Q: The binder, an antibody Fv, covers a patch of helix, strand and loop on bacterial archease. What is that surface like?
Target sequence: MYRFLEHTADFKIQVIADSLEDLFKESVLALNEFLNPTLGGKTKEEEITLTSENLELLYIDFLSQILTKVYIEKMIFEAVDIKLDLEKNFLTAKLKGIEFKKITKDIKAVTYHQIKIENINGKYLGEFIIDV
Starting heavy and light chains: VH: EVQLQQSGAELVRPGASVKLSCTASGFDITDAYMHWVKQRPEQGLEWIGRILPSYGDTRYAPKFQDKATITADTSSNTAYLQLSSLTSEDTAVYYCTRSLIGRAGILDYWGQGTTLTVSS VL: DIQMTQTTSSLSASLGDRVTISCRASQDIGHNLNWYQQKPDGTVKLLIYYTDNLHSGVPSRFSGSGSGTDYSLTISNLEQEDIATYFCQQGGLSSYTFGGGTKLEIK

Modelled complex:
Amino acid sequence: MYRFLEHTADFKIQVIADSLEDLFKESVLALNEFLNPTLGGKTKEEEITLTSENLELLYIDFLSQILTKVYIEKMIFEAVDIKLDLEKNFLTAKLKGIEFKKITKDIKAVTYHQIKIENINGKYLGEFIIDV
Amino acid sequence: EVQLQQSGAELVRPGASVKLSCTASGFDITDAYMHWVKQRPEQGLEWIGRILPSYGDTRYAPKFQDKATITADTSSNTAYLQLSSLTSEDTAVYYCTRSLIGRAGILDYWGQGTTLTVSS
Amino acid sequence: DIQMTQTTSSLSASLGDRVTISCRASQDIGHNLNWYQQKPDGTVKLLIYYTDNLHSGVPSRFSGSGSGTDYSLTISNLEQEDIATYFCQQGGLSSYTFGGGTKLEIK
Repeated sequence: MYRFLEHTADFKIQVIADSLEDLFKESVLALNEFLNPTLGGKTKEEEITLTSENLELLYIDFLSQILTKVYIEKMIFEAVDIKLDLEKNFLTAKLKGIEFKKITKDIKAVTYHQIKIENINGKYLGEFIIDV
Repeated sequence: EVQLQQSGAELVRPGASVKLSCTASGFDITDAYMHWVKQRPEQGLEWIGRILPSYGDTRYAPKFQDKATITADTSSNTAYLQLSSLTSEDTAVYYCTRSLIGRAGILDYWGQGTTLTVSS
Repeated sequence: DIQMTQTTSSLSASLGDRVTISCRASQDIGHNLNWYQQKPDGTVKLLIYYTDNLHSGVPSRFSGSGSGTDYSLTISNLEQEDIATYFCQQGGLSSYTFGGGTKLEIK
């Protein structure tokens, strides 16, 4: 589950999921909903790999790379499979993308400000801020 | 035009298995998620599970984990639902439905439904 | 498990009326709530996705609202073709769940 929370000048996005992998997947869907695309056209499969200094930076670096791909490739993505190595802060993701005709809202950046990943009652909570 | 054409009604005995089909036109199922939904009058709609045919990835509601198997044949643009060890509880209408990449939880087109009757 | 509750199982209204159908989630589901229409012949169509977005081809007399745990579908200027059962569905978790449905009849 994810939801949009009100924040000064920017949006804070909160995502709750049953696993870290689903947290990452659901967070991509939250970006997609915010962009409010008109979907249609060709699809493609892609893989990405990332490493970062810690889990929270890995989370934001992942979302930032997805956002960059949205604008460069003119596609909306889903993360079909996520593999995390928490000892190395390493991520591999299988992505499925679909072309969009337009988006009606813009995201300038996924920021590193106030990032948070917590385990609450056996579920994972992720929070991040988008600059619009 | 997006259409999902489901196989015809089935009458089966308890303990048997059945395989229902859903053939898509107007899109390639490798570009979508294909879902199955069960409807009984007293329990409404229940999501069974989905497949992403391009990767072969499946996900099931916990209730159906040991009851249902979802497969796809991309060459025939067809998704399948296999139900095992049938009981009267499996008597229902079964819908196939799809969701677009990027909107996995939004079931935007539905098949006409297939009636399954489990009777001795 | 997230339970979706539609406390009104049946509604009767007149042509031209404004009707509101309610849906409540057992926990906060964010904004990820969809509405479906099932006609008496069994035909199911998506009406509204992400709480308030109208699906392509759906008449503008349909609208959605809500947040958190409480959501509603509003039909303004009720027409004969709106005889149907309306289902809400949460779509934000790995196992999607539906409300029990609200059957709308025209008196």

A: It mixes acidic residues such as E33 and E78, lysines such as K96, and nonpolar side chains. Numbering runs sequentially along each chain. All structures and binding effects here are computed estimates that experiments would have to confirm.

Q: Where does Y to S at heavy position 55 land relative to the starting design?

A: Below it, in the predictions. This CDR-H2 tyrosine lies against the target's E45, V80, K94 and K96 and hydrogen-bonds to the L95 backbone. Serine keeps no stable contact, probably because it is too short.

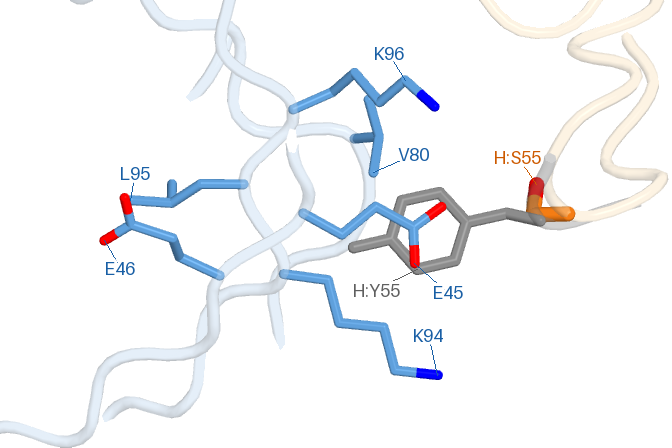
Heavy Y55S near target E45, V80 and K94 to K96, with the old side chain gray, the new orange and target residues blue. Dashes in these pictures mark polar contacts in a single prediction; the text counts only contacts that most of the models share.

Q: Is I to D at heavy position 101 predicted to outperform the incumbent?

A: No, it underperforms badly. In CDR-H3, isoleucine rests against target E78, K96 and I98. With aspartate, no reliable binding arrangement emerges, suggesting this spot needs nonpolar packing.

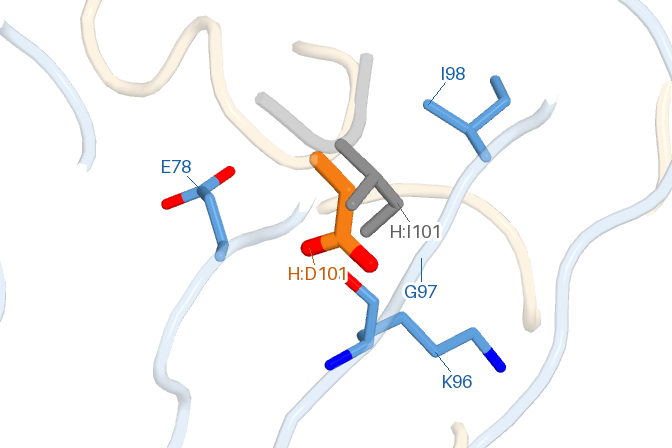
Heavy I101D overlaid on the incumbent's pose, near target E78, K96 and I98.

Q: By your best estimate, does A to P at heavy position 104 strengthen, weaken or preserve binding?

A: Strengthens, by this estimate, making it the incumbent. Alanine only grazes target E78, whereas proline packs against both E78 and L29 and may stiffen CDR-H3. The gain comes despite heavy S54 losing a hydrogen bond to target E45, and heavy R59 its salt bridge to D22.

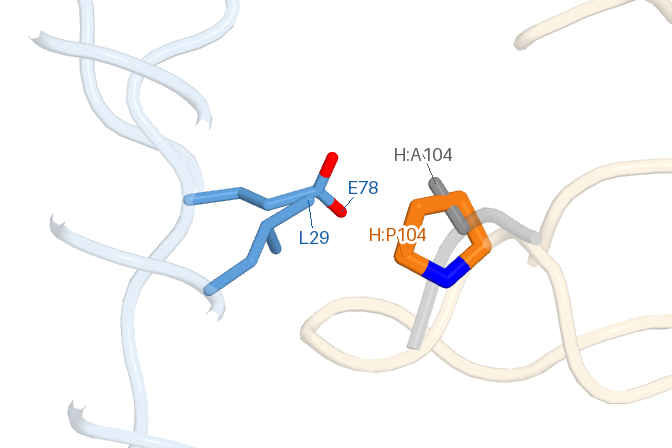
Heavy A104P beside target L29 and E78.

Q: Claim: Y to E at heavy position 33 leaves predicted binding about equal. True or false?

A: False; it is far worse. The CDR-H1 tyrosine packs on and hydrogen-bonds to target E78. The glutamate candidate cannot be placed with confidence, plausibly because it removes the ring and sets acid against acid.

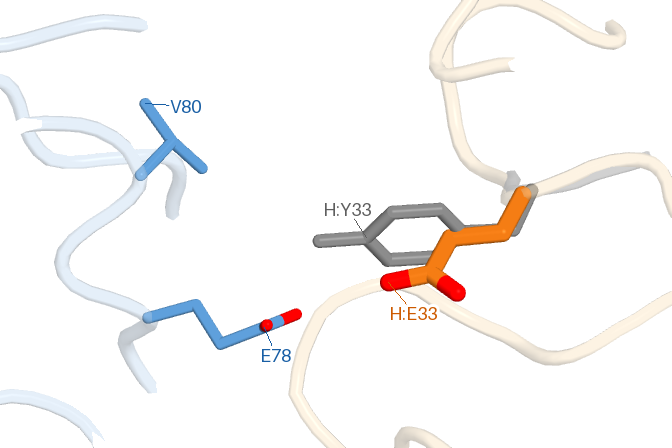
Heavy Y33E overlaid on the incumbent's pose, near target E78 and V80.

Q: Where does I to Q at heavy position 101 land?

A: Far below the incumbent, as modelled. Isoleucine sits against target K96 and I98, while glutamine yields no trustworthy pose. Since glutamine is neutral, charge alone seems not to be the problem.

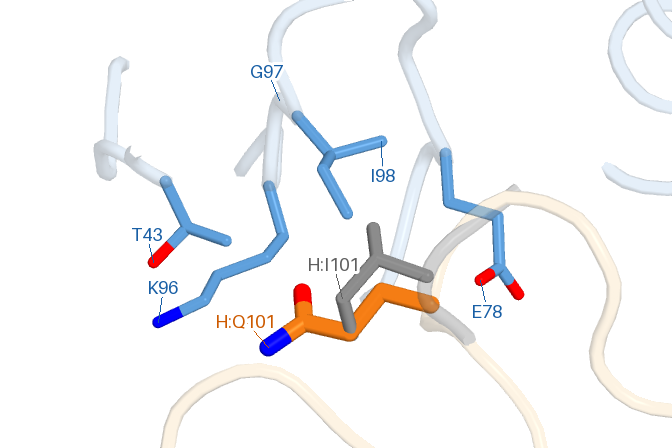
Heavy I101Q overlaid on the incumbent's pose, near target K96 and I98.

Q: With heavy P104 now present, does I to D at heavy position 101 outperform the incumbent?

A: No, it is again predicted to fall far short. Isoleucine's packing on target K96 and I98 gives way to an uncertain pose, so the proline offers no apparent rescue.

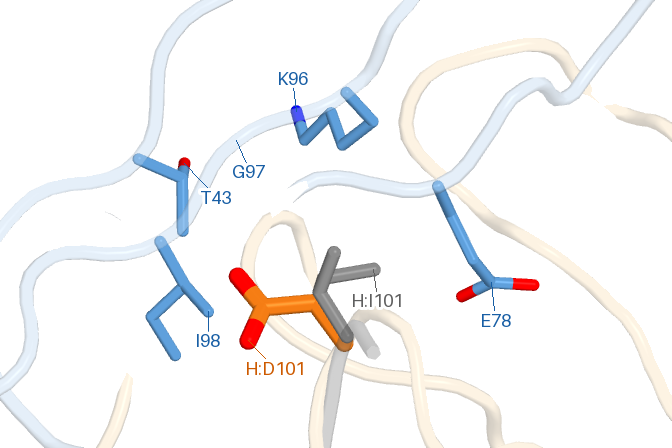
Heavy I101D overlaid on the P104 design's pose, near target K96 and I98.

Q: What is the estimated effect on binding of N to R at light position 53?

A: It strengthens binding, by this estimate, and is carried forward. In CDR-L2, asparagine just brushes target N36. Arginine packs against N36 and hydrogen-bonds to both it and the E33 backbone, so extra reach likely helps.

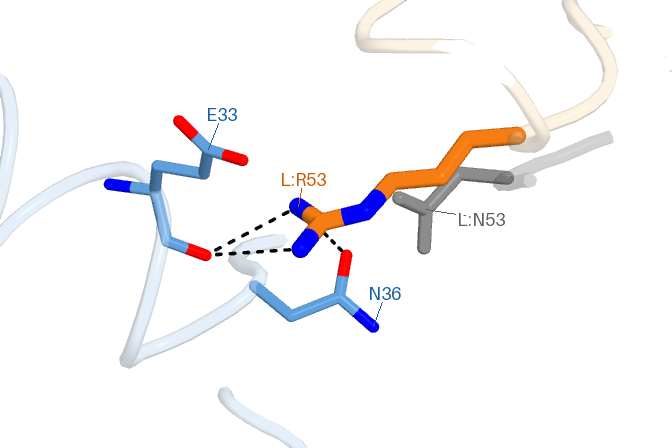
Light N53R beside target E33 and N36.

Q: Claim: the candidate with Y to H at heavy position 33 binds about as well as the incumbent. True or false?

A: False; it is predicted to bind better and takes over. Histidine keeps tyrosine's hydrogen bond and packing with target E78, while heavy D57 gains contact with target V80. The smaller ring may fit more comfortably, but the contacts leave the cause unclear.

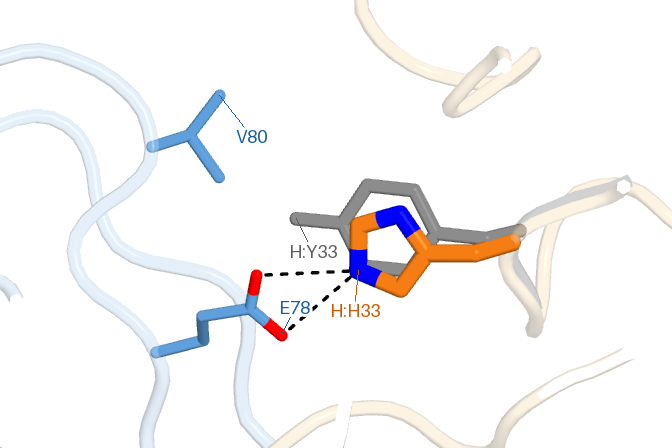
Heavy Y33H beside target E78 and V80.

Q: Where does G to P at heavy position 102 land?

A: Far below the incumbent, by prediction. Glycine's backbone hydrogen-bonds to target N32 and E78. Proline, which has no backbone NH, loses both bonds and leans on L39, I76 and I98 instead. Light L93 gains contact with target L29, but heavy I101, heavy R103 and light R53 each lose some packing. The new nonpolar contacts apparently cannot compensate.

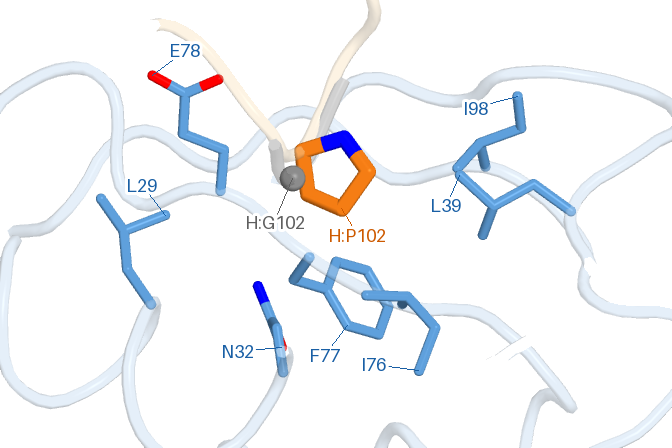
Heavy G102P among target N32, L39, I76, E78 and I98.

Q: Does R to I at heavy position 103 outperform the incumbent?

A: No, they perform alike in the model, so arginine stays. Isoleucine keeps the packing on target L39 but drops the hydrogen bond to the P37 backbone. New contacts, heavy I101 with target G97 and light L93 with target E26, may offset that.

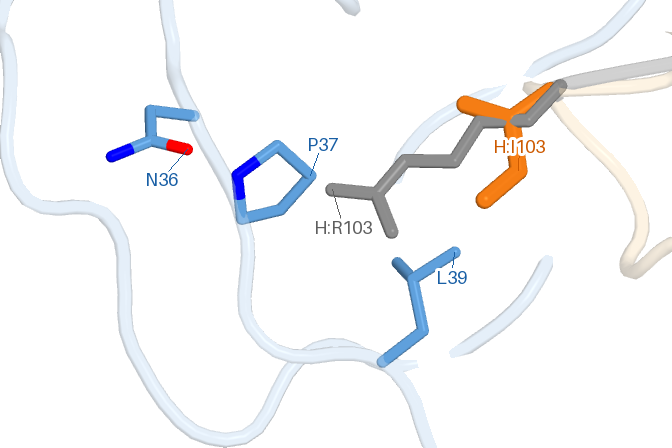
Heavy R103I beside target P37 and L39.

Q: Would you expect S to A at heavy position 54 to strengthen, weaken or preserve binding?

A: Weaken it, by this estimate. Serine hydrogen-bonds to target K96, whereas alanine, lacking the hydroxyl, only skims K96 and E45. Heavy Y55, D57 and R103 also lose contacts, so the serine may steady its surroundings.

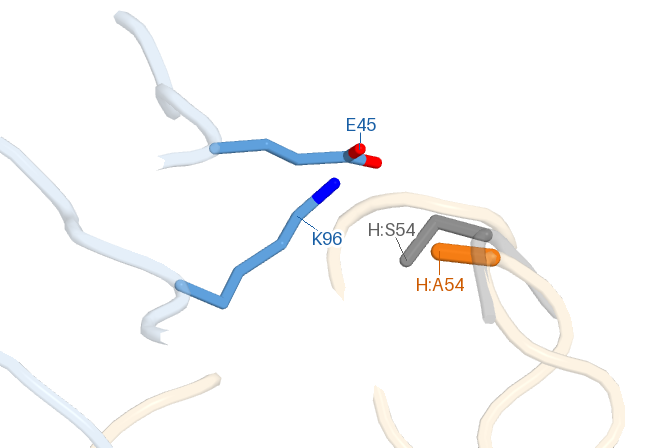
Heavy S54A beside target E45 and K96.

Q: Claim: D to G at heavy position 31 leaves binding about equal. True or false?

A: False; predicted binding is worse. The CDR-H1 aspartate hydrogen-bonds to and rests on target T43. Glycine hardly reaches T43 or I98, and heavy R103 loses its bond to target P37. The missing side chain is the likely cause.

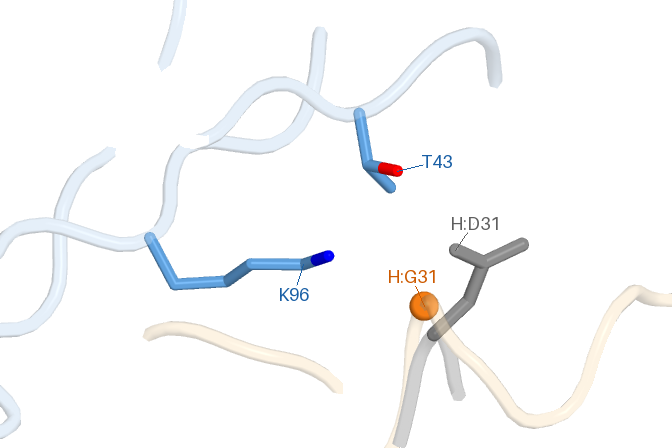
Heavy D31G near target T43 and K96.

Q: Where does P to N at heavy position 104 land?

A: Below the incumbent, as computed. Asparagine keeps proline's contact with target L29 but not with E78. Heavy I101 picks up E78, and light R53 no longer sits near the like-charged target K105, yet neither seems to replace proline's fit or rigidity.

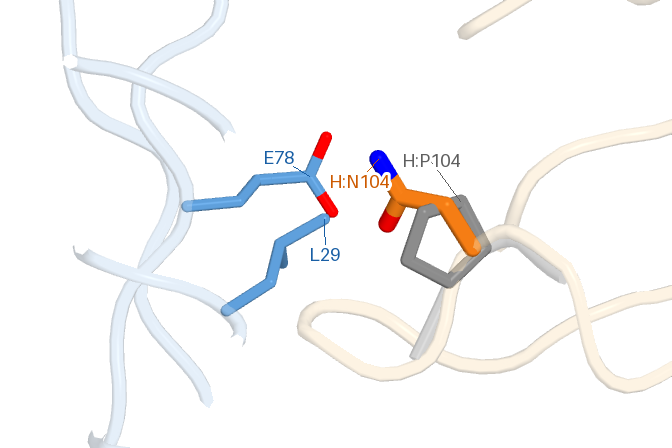
Heavy P104N beside target L29 and E78.

Q: Does I to E at heavy position 101 outperform the incumbent?

A: No, it is predicted to underperform by a wide margin. Where isoleucine packs on target K96 and I98, glutamate gives no dependable pose. A nearby lysine apparently does not make this a site for an acid.

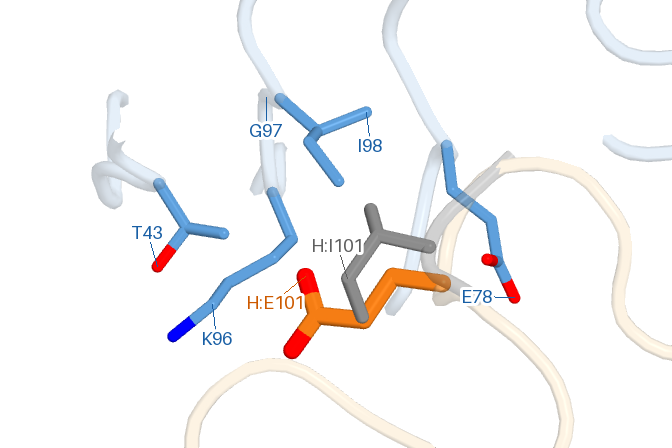
Heavy I101E overlaid on the incumbent's pose, near target K96 and I98.

Q: Which design comes out best overall?

A: The one with three mutations: A to P at heavy position 104, N to R at light position 53, and Y to H at heavy position 33. It is predicted to bind far better than the start, with a confidently modelled interface.
Final sequences: VH: EVQLQQSGAELVRPGASVKLSCTASGFDITDAHMHWVKQRPEQGLEWIGRILPSYGDTRYAPKFQDKATITADTSSNTAYLQLSSLTSEDTAVYYCTRSLIGRPGILDYWGQGTTLTVSS VL: DIQMTQTTSSLSASLGDRVTISCRASQDIGHNLNWYQQKPDGTVKLLIYYTDRLHSGVPSRFSGSGSGTDYSLTISNLEQEDIATYFCQQGGLSSYTFGGGTKLEIK

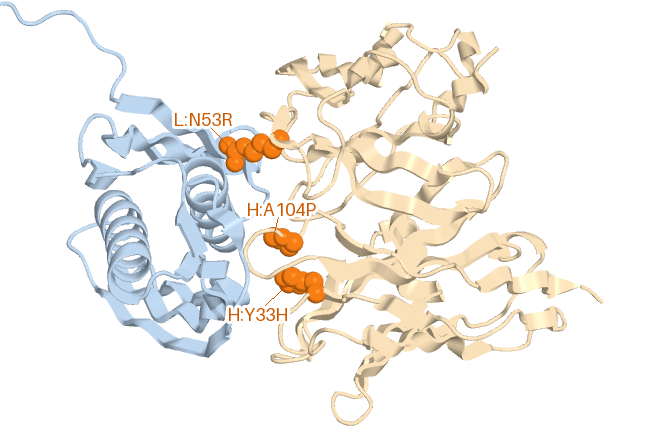
The final complex, target pale blue and binder pale orange, with side chains that differ from the start as orange spheres.

Q: What does this target want from a binder?

A: In CDR-H3, the predictions favor nonpolar isoleucine at heavy 101 against target K96 and I98, glycine at heavy 102 bonding to N32 and E78, and proline at heavy 104 against L29 and E78. Heavy 103 accepts arginine or isoleucine on target L39.

Elsewhere they favor a hydrogen-bonding ring at heavy 33 facing target E78, histidine over tyrosine, and a broad aromatic at heavy 55 across the strands. They also favor hydrogen-bonding side chains at heavy 31 and 54, for target T43 and K96, and a long donor at light 53, for target E33 and N36.

They disfavor polar or acidic residues at heavy 101, an acid at heavy 33, proline at heavy 102, asparagine at heavy 104, and trimming the side chains at heavy 31, 54 or 55.